Mutations in a minibinder against translation initiation factor 5A

The target was translation initiation factor 5A from the TACK group.

Target sequence: MSKPVDLGSVKEGSYIIIDDEPCRVVNREHFKPGKHGAAKIRLVAISIFTGSKKSIVAGVDSRVEVPMIDKRSGQIISTTQASVQVMDLQTFVVFETPTPPESEVGGPLSPGAEVEYWSVMGRNKIMRIKGGT

Starting binder sequence: QLSLAAYKRTRRFVRRTLRWLRRKRKKAEKSGDTKLAQRPQNAIEALQAILAETEQPIEELEAQQ

Folding the sequences together gives this model.
């Protein structure tokens, strides 16, 4: 899900929805076009799921949406060629997702590994391997 | 292109997880909460499908030995 906020309240490192994609803000620039223009923001963000770069240029008071991010625990059930299957440890929902690069999650994924994954707008992404402990 | 050992590790882990899920379902059923029992039942069905998918690769790789 999502909620509306003013663009001016969205900080670098936070999240915003652009073109129905949840994105992490990586750069934000405040500027004033011409001597009579209202203050504007140029915001650059990277899609959580695709890695695509997105941007917005709009007034500080423009209404934008921020995603609700649900941080969950899951367990790797199986690893196949290009995908992994994960079982949520509380709901027991099982989902499949493309195998993330090892550098993005802190190592190789194997059956039995516990992970933190994010559920955002009905989509899931493995974020890291939990508990080297 | 998983190795035979990797497929066997998956199979072993899935079998163990299925046993655990069946115990969770049994507990929920004894409490009379059919809604609570549905969560492990859904996972059991998903894991049974995953388990079945390991059978052909294991047979094929063992035949190569």
């Amino acid at each position: 899900m999502s909620k509306p906020v003013d663009l001016g309240s969205v900080k670098e490192g936070s999240y915003i929805i652009i073109d129905d994609e949840p994105c992490r803000v990586v750069n934000r620039e405040h500027f004033k076009p011409g001597k009579h223009g209202a203050a504007k923001i140029r915001l650059v963000a990277i899609s959580i799921f695709t890695g695509s770069k997105k941007s917005i240029v709009a007034g500080v008071d423009s209404r934008v949406e921020v995603p609700m991010i649900d941080k969950r625990s899951g367990q790797i059930i199986s690893t196949t060629q290009a995908s992994v299957q994960v079982m949520d440890l509380q709901t027991f929902v099982v989902f499949e997702t493309p195998t993330p690069p090892e550098s993005e999650v802190g190592g190789p994924l194997s059956p039995g590994a516990e992970v933190e994954y994010w559920s955002v707008m009905g989509r899931n992404k493995i974020m890291r391997i939990k508990g080297g402990t | 292109q998983l190795s035979l050992a990797a497929y066997k590790r998956t199979r072993r882990f899935v079998r163990r997880t299925l046993r655990w899920l069946r115990r969770k379902r049994k507990k929920a059923e004894k409490s009379g909460d059919t809604k609570l029992a549905q969560r492990p039942q859904n996972a059991i069905e998903a894991l049974q499908a995953i388990l079945a998918e390991t059978e052909q690769p294991i047979e094929e790789l063992e035949a190569q030995q």

Nothing here was measured; all structures and effects on binding were predicted.

The first mutant was L36Y + P40A, written L36->Y + P40->A, in the binder's second helix. L36 had no steady contact, and P40 lay against target F92. With both mutations, the binder was predicted to be a tighter partner, and it became the current lead. Y36 and A40 both rested on target F92. Removing proline may have steadied the helix, although this mutant did not separate the two changes.

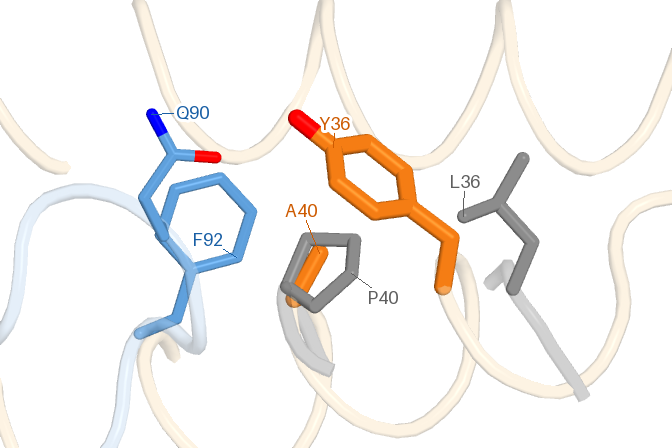
L36->Y + P40->A beside target Q90 and F92, with old side chains gray, new ones orange and target residues blue. The close-ups each come from a single predicted structure, whose polar contacts are dashed; the discussion ignores those that don't recur across predictions.

K8->R changed a first-helix residue with no lasting target contact. The mutation left predicted affinity about the same and was not kept. Arginine also stayed off the target, so the swap probably mattered little to the interface.

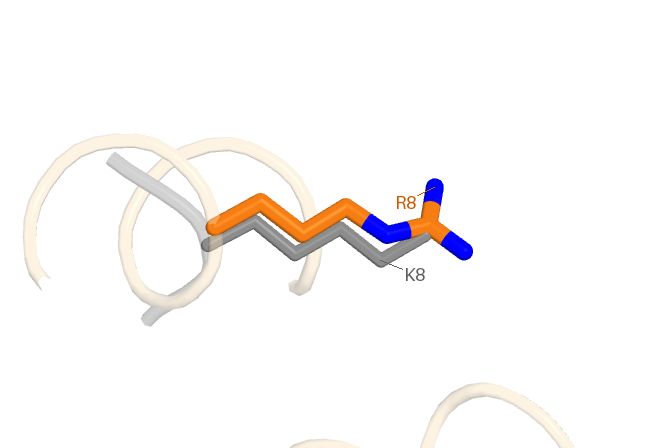
K8->R, with no target residue near enough to draw.

In Q1->H + V14->F + W20->L + Y36->V, binder Q1 had grazed target Q81, V14 had grazed target I77, and both aromatics had covered target F92. Binding was expected to weaken greatly, and the current lead stood. The binder shifted: F14 met target Q75, I77, P111 and G112, partly displacing binder F13, while H1, L20 and V36 made no steady contact. New hydrogen bonds from binder T10 and T17 apparently could not make up for the lost packing.

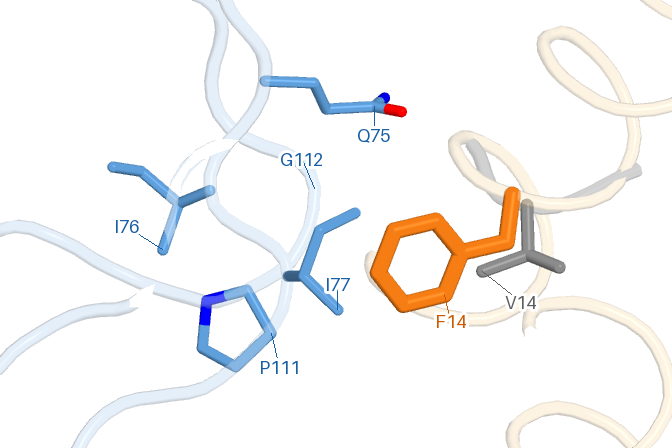
V14->F near target Q75, I77, P111 and G112, with the old binder laid onto the new pose.

Next came F13->Q + K24->L + R39->K + A46->Y. F13 had sat against target Q75, I77, P111 and G112, K24 had brushed target F92, and R39 and A46 had touched target T91 and V94, respectively. The model made this a far looser partner, and it was dropped. Q13 and Y46 hydrogen-bonded to target Q75 and Q85, respectively, and L24 reached target F92. However, Q13 lost target I77 and K39 only skimmed the surface, which may have outweighed the gains.

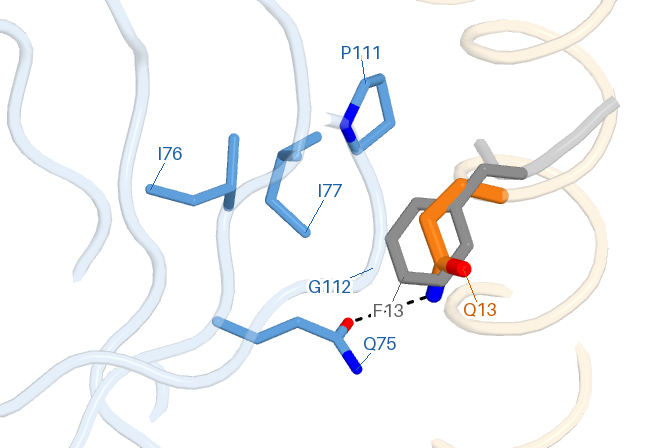
F13->Q near target Q75, I77, P111 and G112.

A40->S + A46->V replaced alanines lying on target F92 and V94, respectively. The pair made little difference to computed affinity and was not kept. Both contacts persisted, suggesting that these sites accepted modestly larger side chains.

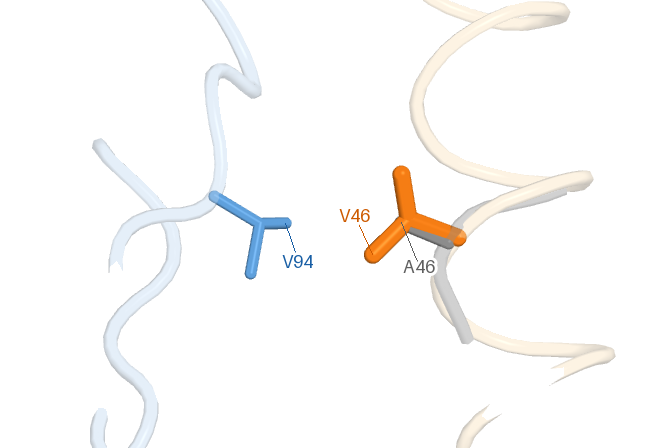
A46->V beside target V94.

L47->K replaced a second-helix leucine that leaned on target I77. The prediction was much weaker binding, so leucine stayed. The mutant could not be placed on the target with confidence. Burying a charge against isoleucine was a likely cause.

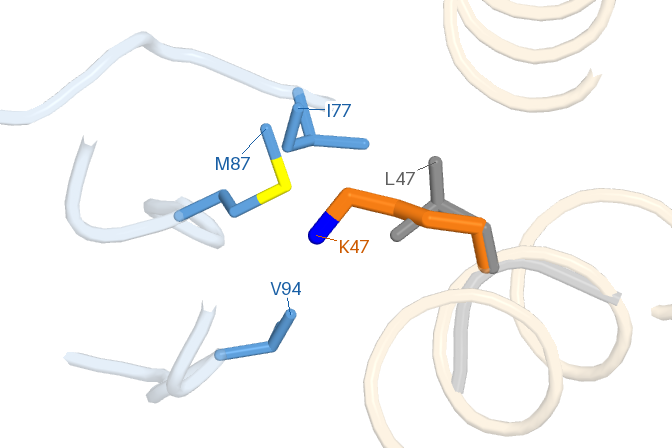
L47->K laid onto the earlier pose, near target I77, M87 and V94.

V14->A + R39->Q changed residues that brushed target I77 and rested on target T91, respectively. With these built in, the binder was modelled as a looser partner and was set aside. A14 had no steady contact, and Q39 only grazed target T91 and F92. Either loss of packing could have been responsible.

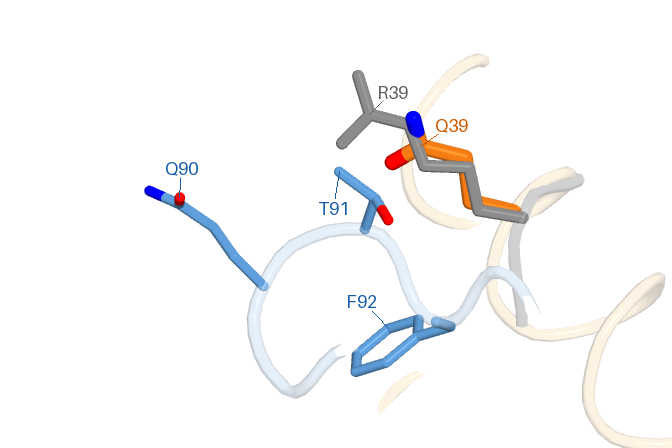
R39->Q near target Q90, T91 and F92.

L2->H altered a residue in the binder's N-terminal loop that lay on target T80. The mutation compromised predicted affinity and was dropped. H2 made no lasting contact and binder T10 left target S78, although binder K24 reached target F92. Leucine may have helped hold this end of the binder down.

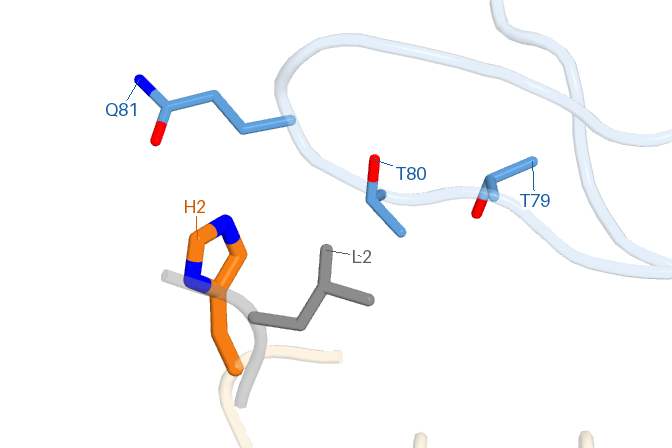
L2->H near target T79, T80 and Q81.

Y36->S removed a ring that lay against target F92. Binding was expected to stay about the same, and the current lead kept tyrosine. S36 had no steady contact, while binder K24 settled onto target F92. The ring thus seemed dispensable, pointing to P40->A as the likelier source of the first mutant's gain.

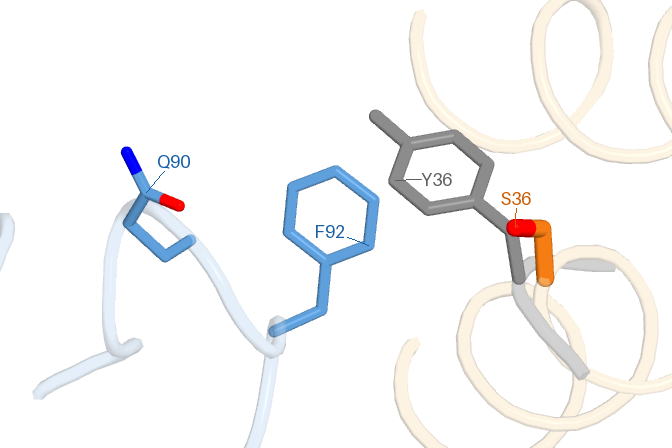
Y36->S near target Q90 and F92.

A43->L enlarged a second-helix residue facing target F92. The resulting binder was predicted to be a far looser partner and was discarded. No reliable bound arrangement emerged. Leucine probably needed more room than there was between the helix and the target strand.

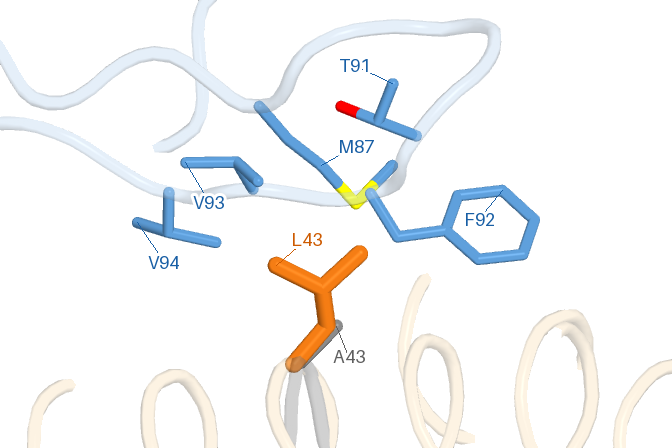
A43->L laid onto the earlier pose, near target M87, F92 and V94.

L21->M changed a first-helix residue touching target M87 and F92. The mutation roughly preserved modelled affinity and was not adopted. Methionine kept both contacts, while target F92 gained binder K24 and lost binder A40. A hydrophobic side chain of similar size apparently served equally well.

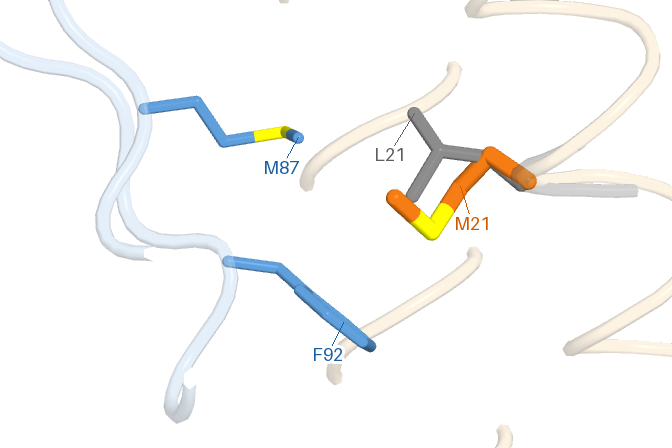
L21->M beside target M87 and F92.

In R9->Y + T10->A + A46->G + I50->M, R9 had no steady contact, while T10, A46 and I50 had touched target S78, V94 and Q85, respectively. The expectation was far weaker binding, and the current lead remained. The modelled complex was too uncertain to assign contacts. Trimming contact residues and putting glycine in a helix may have contributed, but no single mutation could be blamed.

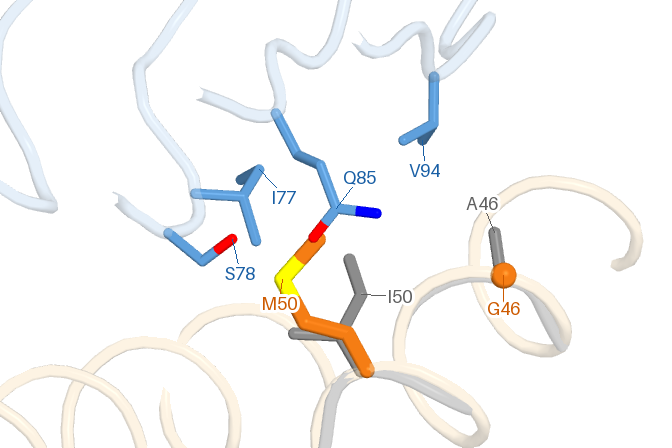
A46->G + I50->M laid onto the earlier pose, near target I77, S78, Q85 and V94.

T17->V replaced a first-helix threonine that only skimmed target I77 and M87. With valine there, the binder was predicted to be a tighter partner, and it became the current lead. V17 packed against target M87. Exchanging a hydroxyl for a methyl group likely suited this nonpolar patch while adding little bulk.

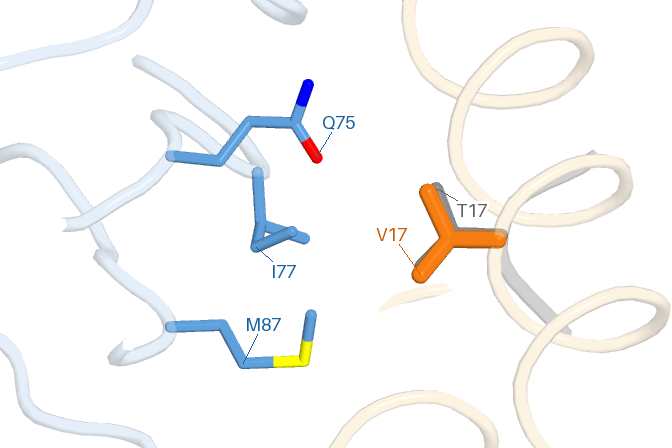
T17->V near target Q75, I77 and M87.

R39->Y replaced an arginine that, in the current lead, lay on target T91 and hydrogen-bonded to its backbone. The mutation sharply reduced computed affinity and was rejected. Y39 only brushed target T91 and F92. The likely cost was losing arginine's contacts with nothing gained in return, and the rigid ring may also have fitted poorly.

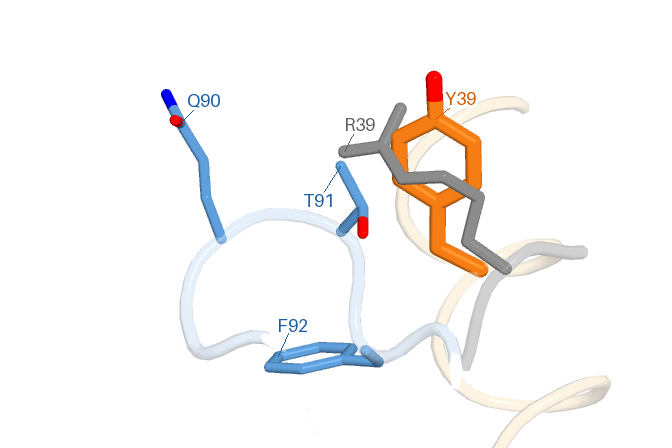
R39->Y near target Q90, T91 and F92.

In A5->P + F13->H + R39->L + A43->G, A5 had no steady contact and F13 had covered target Q75, I77, P111 and G112. R39 had held target T91, and A43 had touched target F92. Binding was expected to strengthen, and this mutant became the current lead. H13 still lay against target I77, P111 and G112, and it hydrogen-bonded to target Q75 and the backbone of target I76 and G112. P5 stayed off the target, L39 and G43 touched it only lightly, and binder L2 settled on target T80. Histidine's combination of ring packing and polar bonding plausibly outweighed the loss of arginine, although it was never tested alone.

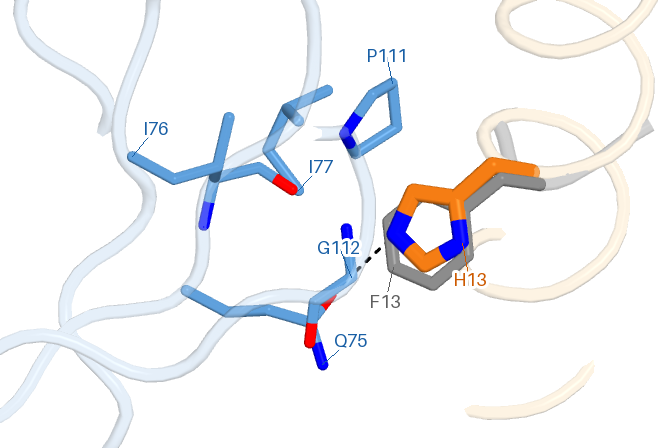
F13->H among target Q75, I76, I77, P111 and G112.

K35->E reversed the charge of a second-helix residue with no steady contact. The binder was modelled as an essentially unchanged partner, and lysine was retained. Glutamate did not engage the target either, which probably explained the indifference.

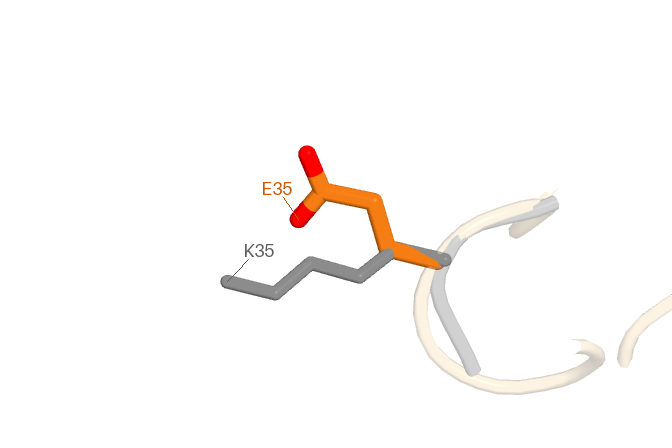
K35->E, with no target residue near enough to draw.

T10->I + A40->F enlarged residues resting on target S78 and F92, respectively. The pair severely compromised predicted affinity and was not kept. Both new residues held those contacts, but binder V17 lost target I77, binder L21 lost target M87 and binder Y36 lost target F92. The added bulk may have propped the helices away from the target.

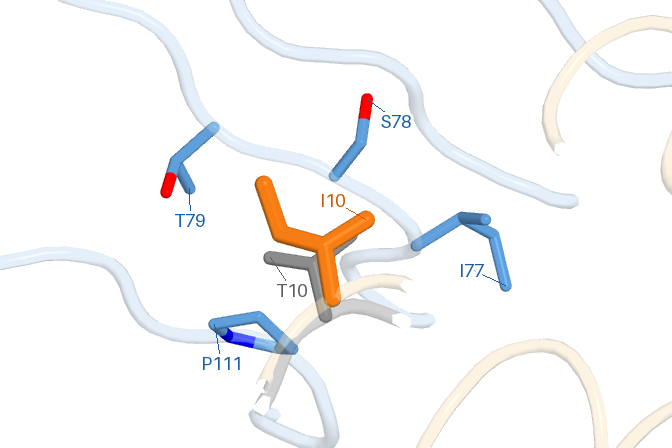
T10->I near target I77, S78, T79 and P111.

The best design overall carried A5->P + F13->H + T17->V + L36->Y + R39->L + P40->A + A43->G. It was predicted to bind far better than the starting binder, with a confidently modelled interface.

Final binder sequence: QLSLPAYKRTRRHVRRVLRWLRRKRKKAEKSGDTKYAQLAQNGIEALQAILAETEQPIEELEAQQ

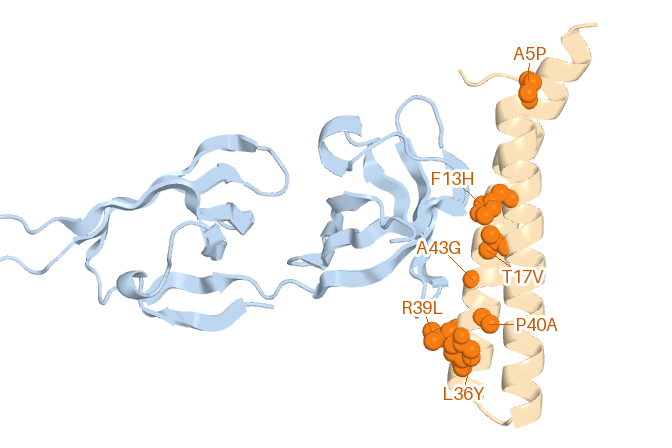
The final complex, with the target pale blue, the binder pale orange and side chains that differ from the start as orange spheres.

The predictions favored a binder that covered the nonpolar strand residues I77, M87, F92 and V94 of the target. Hydrophobic side chains at binder positions 17, 21, 47 and 50 did much of this, along with W20 against target F92. Valine was preferred to threonine at 17, and leucine or methionine served at 21. Small residues suited binder positions 40 and 43, close to target F92, and alanine or valine suited 46, over target V94. At binder position 13, the best design had histidine, which both packed and hydrogen-bonded between target Q75 and G112. Binder L2 and T10 extended the interface to target T80 and S78.

The predictions disfavored lysine at binder position 47, leucine at 43, tyrosine at 39 and histidine at 2, as well as added bulk at 10 and 40 together. New hydrogen bonds did not rescue mutants that gave up existing packing, and the swaps away from the interface at 8 and 35 brought no predicted gain.